# Shaping a nanobody against a Rhabditida FABP domain-containing protein

The binder covers a surface of helices and loops, with both nonpolar and charged side chains, on an FABP domain-containing protein from Rhabditida. All structures and binding effects described here come from computation, not from experiment.

Target sequence: MAEKKEYEFKWDGKEIKHRWDGFVKFGNASAVEMTGKNFDKWLKDAGVIDSKNITTTMTGIAFSKITGSKKKANFNETKDILAAVAEDRARKTKKDPQSK

Starting nanobody (VHH): EVQLVESGGGLVQPGGSLRLSCAASGFTFNDYEMSWVRQAPGKGLEWVSYIVQILGLINYADSVKGRFTISRDNSKNTLYLQMNSLRAEDTASYYCARIRFLKQKPDVWGQGTLVTVSS

Here is the predicted structure of the unmutated complex.
Amino acid sequence: MAEKKEYEFKWDGKEIKHRWDGFVKFGNASAVEMTGKNFDKWLKDAGVIDSKNITTTMTGIAFSKITGSKKKANFNETKDILAAVAEDRARKTKKDPQSK
Amino acid sequence: EVQLVESGGGLVQPGGSLRLSCAASGFTFNDYEMSWVRQAPGKGLEWVSYIVQILGLINYADSVKGRFTISRDNSKNTLYLQMNSLRAEDTASYYCARIRFLKQKPDVWGQGTLVTVSS
């Protein structure tokens, strides 16, 4: 019980980075940063973007909020965008008036 | 309330198989990252496997690769762990845990199901 409250989960950064690199280079093998289009392709392939809960409008807002005028994300920025999208997913059912 | 309830544990001989289930309720299951974590008697918590929905990524601890398979059925709000070729060292309480991507602490834990592998 107390051990579970103290437990700290460690994400495998190598596997996350590998997956990120693949999508960064989709359509441009010389690319080194994530575009918004390739980010959305990643989330569609993963089944995160759909017509109900997480839309390309929502992911586009999260992407633009972190990248600003640069319009591309390095790996750390992409992790922040993913975390923001994951938090938006987690909160959506509490705010959805259709659940009433 | 948010709940995770594990089942499917029991006593099994080495080389045997078990399938664990984790029934989720009180939240939108498909929107969360999920993991299995185990605790052998007298030992600390050890992660076993996770499924990272937001990345389309499944990962396993080296000690279970090739023997265990994590899966989820979003229509049943259930996470699974298929355990094959079980060994004595797999004896542990198995917990499912809900975790947000890149957070260090799971925010919901199940109560666990005991797996005992003994000849």

Numbering is sequential along each chain and follows no antibody scheme. Each step makes one change to the binder and is compared with the template, the best design so far. The starting nanobody has no reliably modelled position on the target.

## The binder's CDR loops

Problem: What does N59I do in CDR2?

Solution: Predicted affinity is essentially unchanged. Neither the amide nor the nonpolar side chain gives a trustworthy complex, so the template stays.

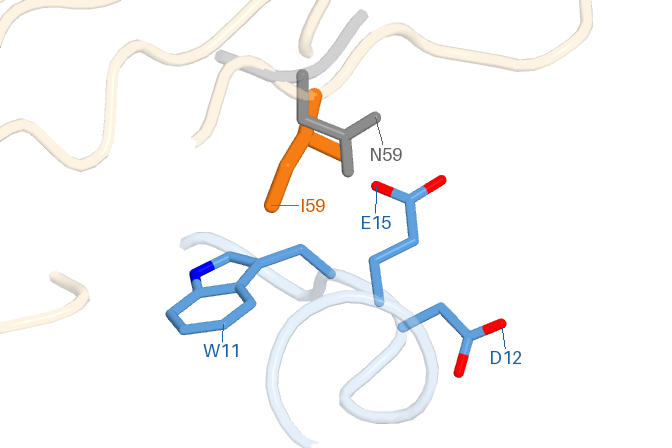
N59I near target W11, D12 and E15, with the old side chain gray, the new one orange and target residues blue. Each close-up shows one of several predicted models, with close polar atoms joined by dashes; the text counts only contacts that most of the models share.

Problem: How does K105I fare in CDR3?

Solution: It is predicted to be harmful and is dropped. A positive charge disappears, but with both placements uncertain, no contact explains the result.

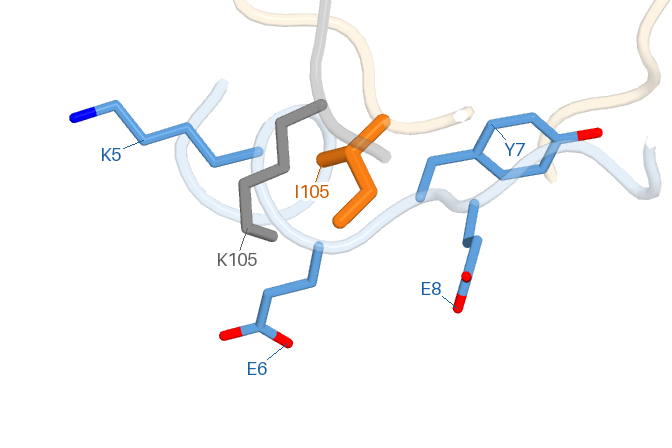
K105I with target K5, E6, Y7 and E8.

Problem: What follows from V52N in CDR2?

Solution: Predicted affinity is lower, so valine stays. Asparagine makes the position polar, though the binder's placement remains too doubtful to show why that matters.

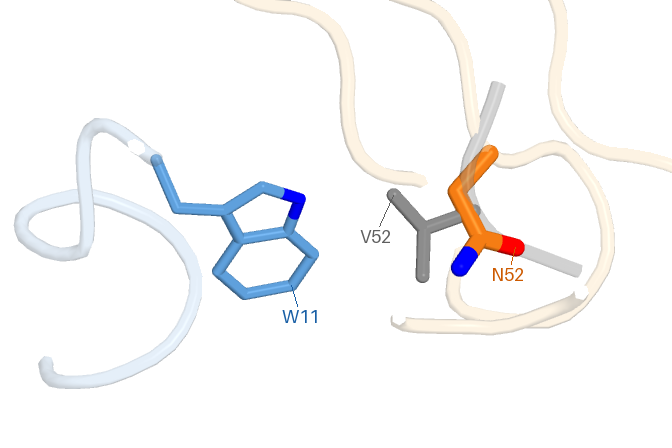
V52N beside target W11.

Problem: What is the effect of Y32H in CDR1?

Solution: The smaller, more polar ring is predicted to be harmful. There are still no dependable contacts to interpret, and tyrosine remains.

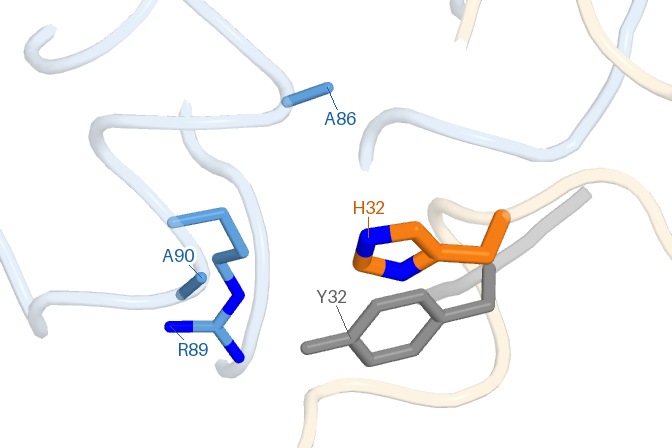
Y32H with target A86, R89 and A90.

Problem: How does I54E affect CDR2?

Solution: Predicted affinity is lower, and the change is discarded. Charge may be unwelcome here, but neither model is reliable enough to confirm it.

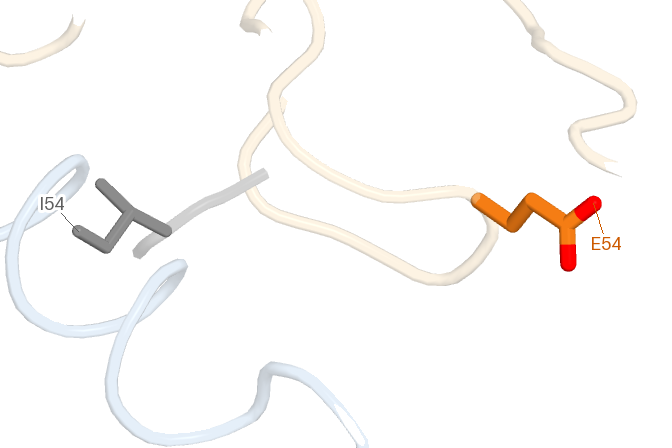
I54E with the old binder laid onto the new pose, and no target residue close enough to draw.

Problem: What happens with L55I, next door in CDR2?

Solution: Predicted affinity is higher, and this becomes the template. The binder now has a credible position, with I55 against target I16 and its backbone hydrogen-bonded to target R19. Isoleucine branches closer to the backbone than leucine, which may help seat the loop.

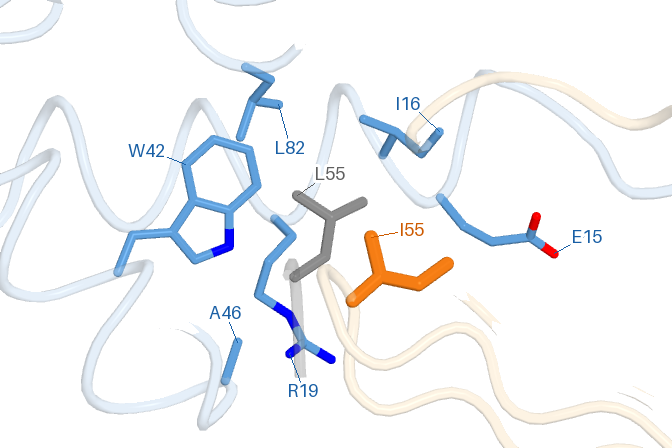
L55I among target E15, I16, R19, W42, A46 and L82.

## CDR3 and the target's aromatic loop

Problem: What does P106F bring to CDR3?

Solution: It is predicted to be helpful and is carried forward. Proline touches target Y7, while phenylalanine reaches both Y7 and F9, probably burying more aromatic surface. Binder I54 also gains contact with target V85.

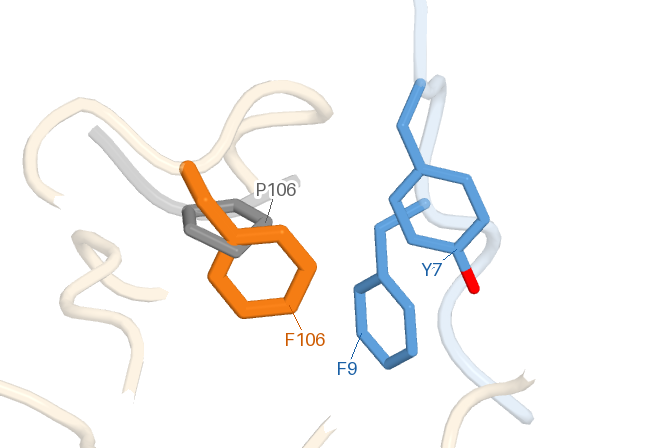
P106F with target Y7 and F9.

Problem: And F106K at the same position?

Solution: Predicted affinity is much lower, so F106 stays. Its contacts with target Y7 and F9 give way to an uncertain placement of the whole binder. A flexible, charged chain seems a poor substitute for a ring here.

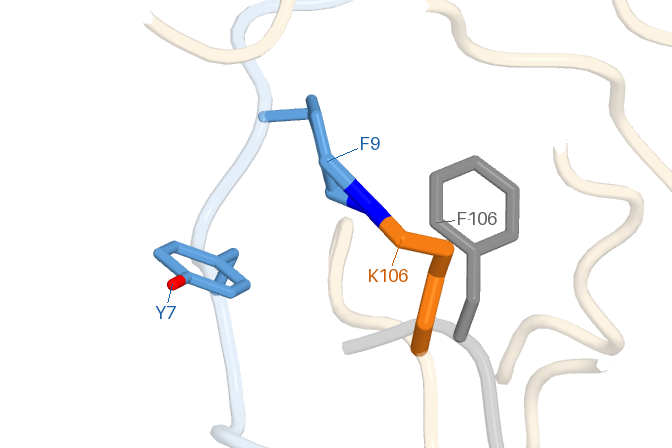
F106K with target Y7 and F9.

Problem: How does F101L play out in CDR3?

Solution: With leucine, predicted affinity is higher, and the template takes the change. Phenylalanine meets target W11, I16 and L82, whereas leucine meets F9, W11 and A83.

The binder's framework adjusts too: V37 and W47 gain contact with target Y7, and the L45 backbone hydrogen-bonds to target E3. Meanwhile binder W47 leaves target F9, and binder E33 and Y50 leave target W11. The smaller side chain may let the whole binder settle better.

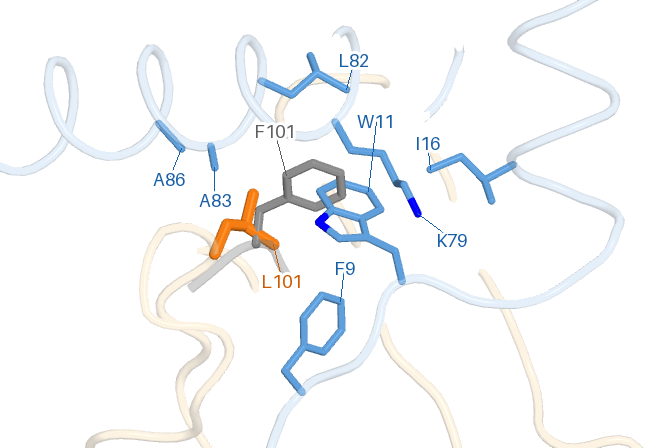
F101L among target F9, W11, I16, L82 and A83.

## The helices and the area around target W11

Problem: What comes of Y32L in CDR1?

Solution: It is predicted to be very harmful and is rejected. Both side chains touch target A90, but the binder shifts. Its V37 loses target Y7, and its L45 and W47 backbones lose hydrogen bonds to target E3 and Y7. Since histidine also fares poorly, tyrosine's larger ring may help hold the binder's orientation.

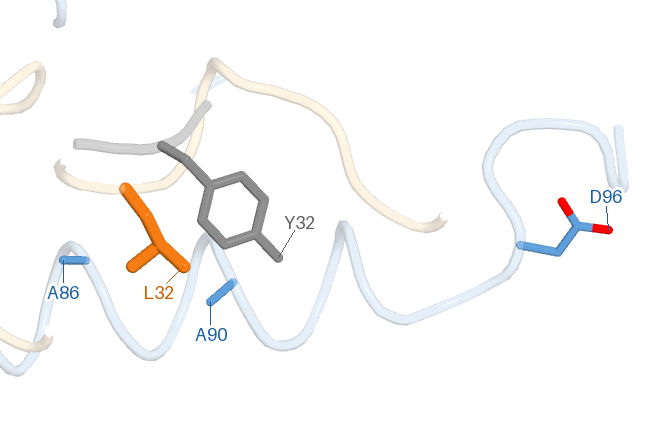
Y32L with target A86, A90 and D96.

Problem: What does V52T do in CDR2?

Solution: Predicted affinity is far lower, and valine is retained. V52 rests against target W11, while the threonine version cannot be placed reliably. Threonine has nearly the same shape but swaps a methyl for a hydroxyl. Together with V52N, this suggests that the position needs to be nonpolar.

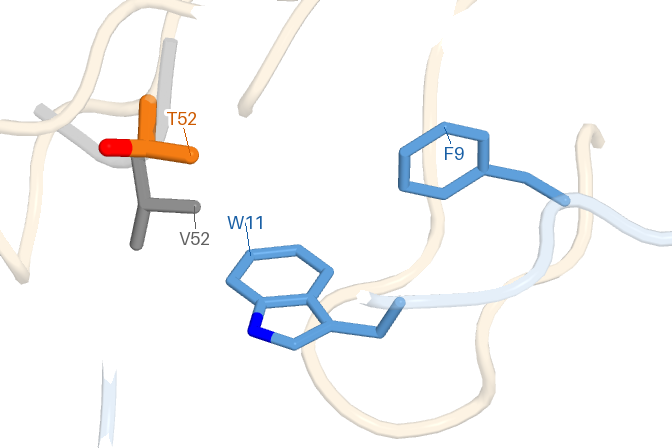
V52T with target F9 and W11.

Problem: How is L101K received in CDR3?

Solution: The change is predicted to be severely harmful, so L101 stays. Leucine nestles among target F9, W11 and A83, and with lysine no convincing complex forms. Burying a charge among those nonpolar groups is probably costly.

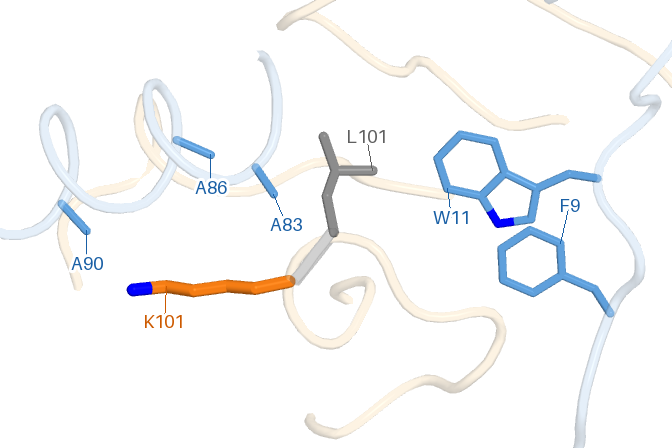
L101K among target F9, W11, A83, A86 and A90.

Problem: What is the result of I55F in CDR2?

Solution: Predicted affinity is lower, and isoleucine is kept. In this template, I55 touches target I16, W42 and L82, and its backbone hydrogen-bonds to target R19 and W42. Phenylalanine keeps L82 and reaches target W11 and V48, but loses both hydrogen bonds.

Other contacts are reshuffled: binder Y50, for example, trades a hydrogen bond to target D12's backbone for one to E15, and binder W47 loses packing against target Y7. The bulky ring likely pushes the loop out of place.

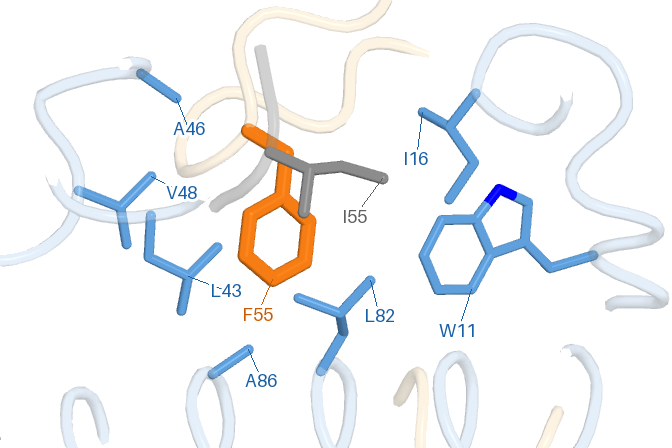
I55F among target W11, I16, V48 and L82.

## CDR2 and CDR3 along the loop and helix faces

Problem: What does Q104Y do in CDR3?

Solution: It is predicted to be harmful and is left out. Both residues form a backbone-to-backbone hydrogen bond with target F9, and tyrosine adds contact with target W11. These contacts do not explain the decline.

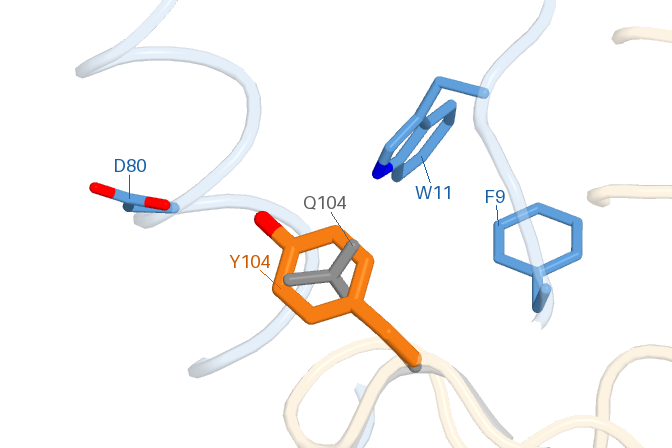
Q104Y with target F9, W11 and D80.

Problem: How does I54L turn out in CDR2?

Solution: Predicted affinity is much higher, making this the new template. Isoleucine touches target L43, V48, V85 and A86, while leucine keeps V85 and A86 and exchanges the others for L82. Binder Q104 gains packing against target F9, and binder L102 loses target A83. Leucine's shape may fit this nonpolar helix face better, a setting that would also disfavor the glutamate tried earlier.

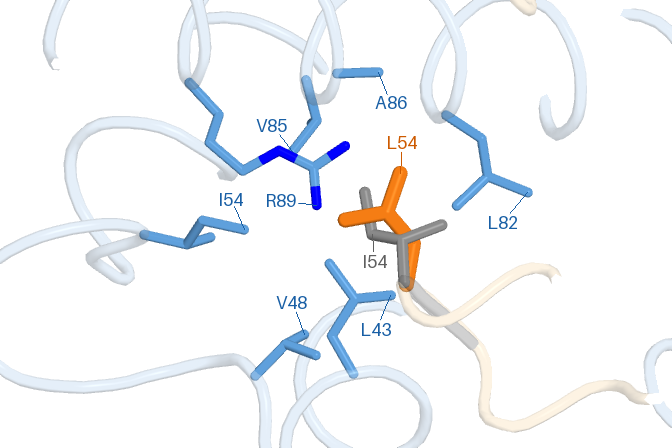
Binder I54L with target L43, V48, L82, V85 and A86.

Problem: What about L102N in CDR3?

Solution: It is predicted to be harmless but offers no clear gain, so the template stands. Both side chains lie against target E87, although binder Q104 loses its packing against target F9. A charged neighbor may make this position tolerant of polarity.

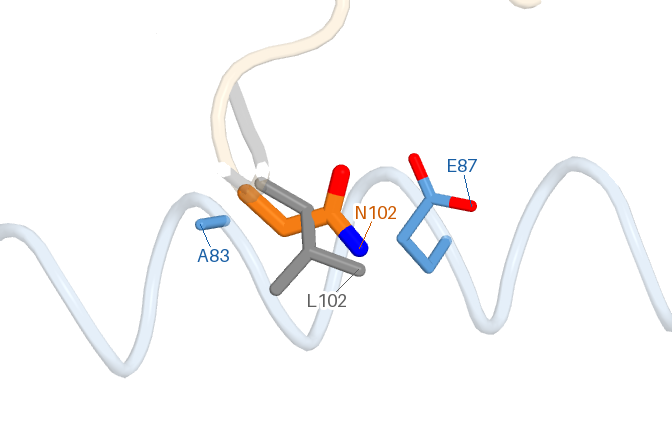
L102N with target A83 and E87.

## The whole interface

The best design carries L55I + P106F + F101L + I54L. Its predicted affinity is far higher than the start's, and its interface is modelled with confidence.

Final sequence: EVQLVESGGGLVQPGGSLRLSCAASGFTFNDYEMSWVRQAPGKGLEWVSYIVQLIGLINYADSVKGRFTISRDNSKNTLYLQMNSLRAEDTASYYCARIRLLKQKFDVWGQGTLVTVSS

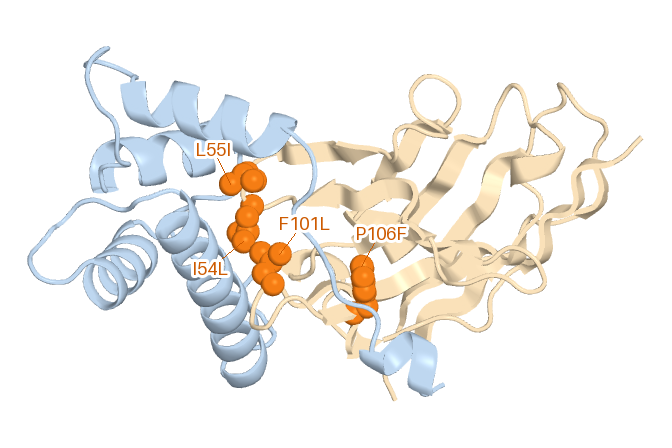
The final complex, with the target pale blue, the binder pale orange and side chains that differ from the start as orange spheres.

The predictions favor well-fitted nonpolar side chains over two regions of the target. Its aromatic loop, with Y7, F9 and W11, suits a ring at binder 106, leucine at 101 and valine at 52, with framework V37, L45, W47 and W109 around target Y7. Its helices suit leucine at binder 54, against target L82, V85 and A86, and isoleucine at 55, against target I16, W42 and L82.

Polar contacts complete the model. The backbone of binder I55 hydrogen-bonds to target R19 and W42, and that of binder Q104 to target F9. Binder E33 and R100 form salt bridges with target R89 and E87, respectively, though no step tests either bridge.

The predictions also favor keeping binder Y32 and K105, while position 102 accepts leucine or asparagine. They argue against charge at binder 54, 101 and 106, polar groups at 52, and aromatic bulk at 55, 101 and 104.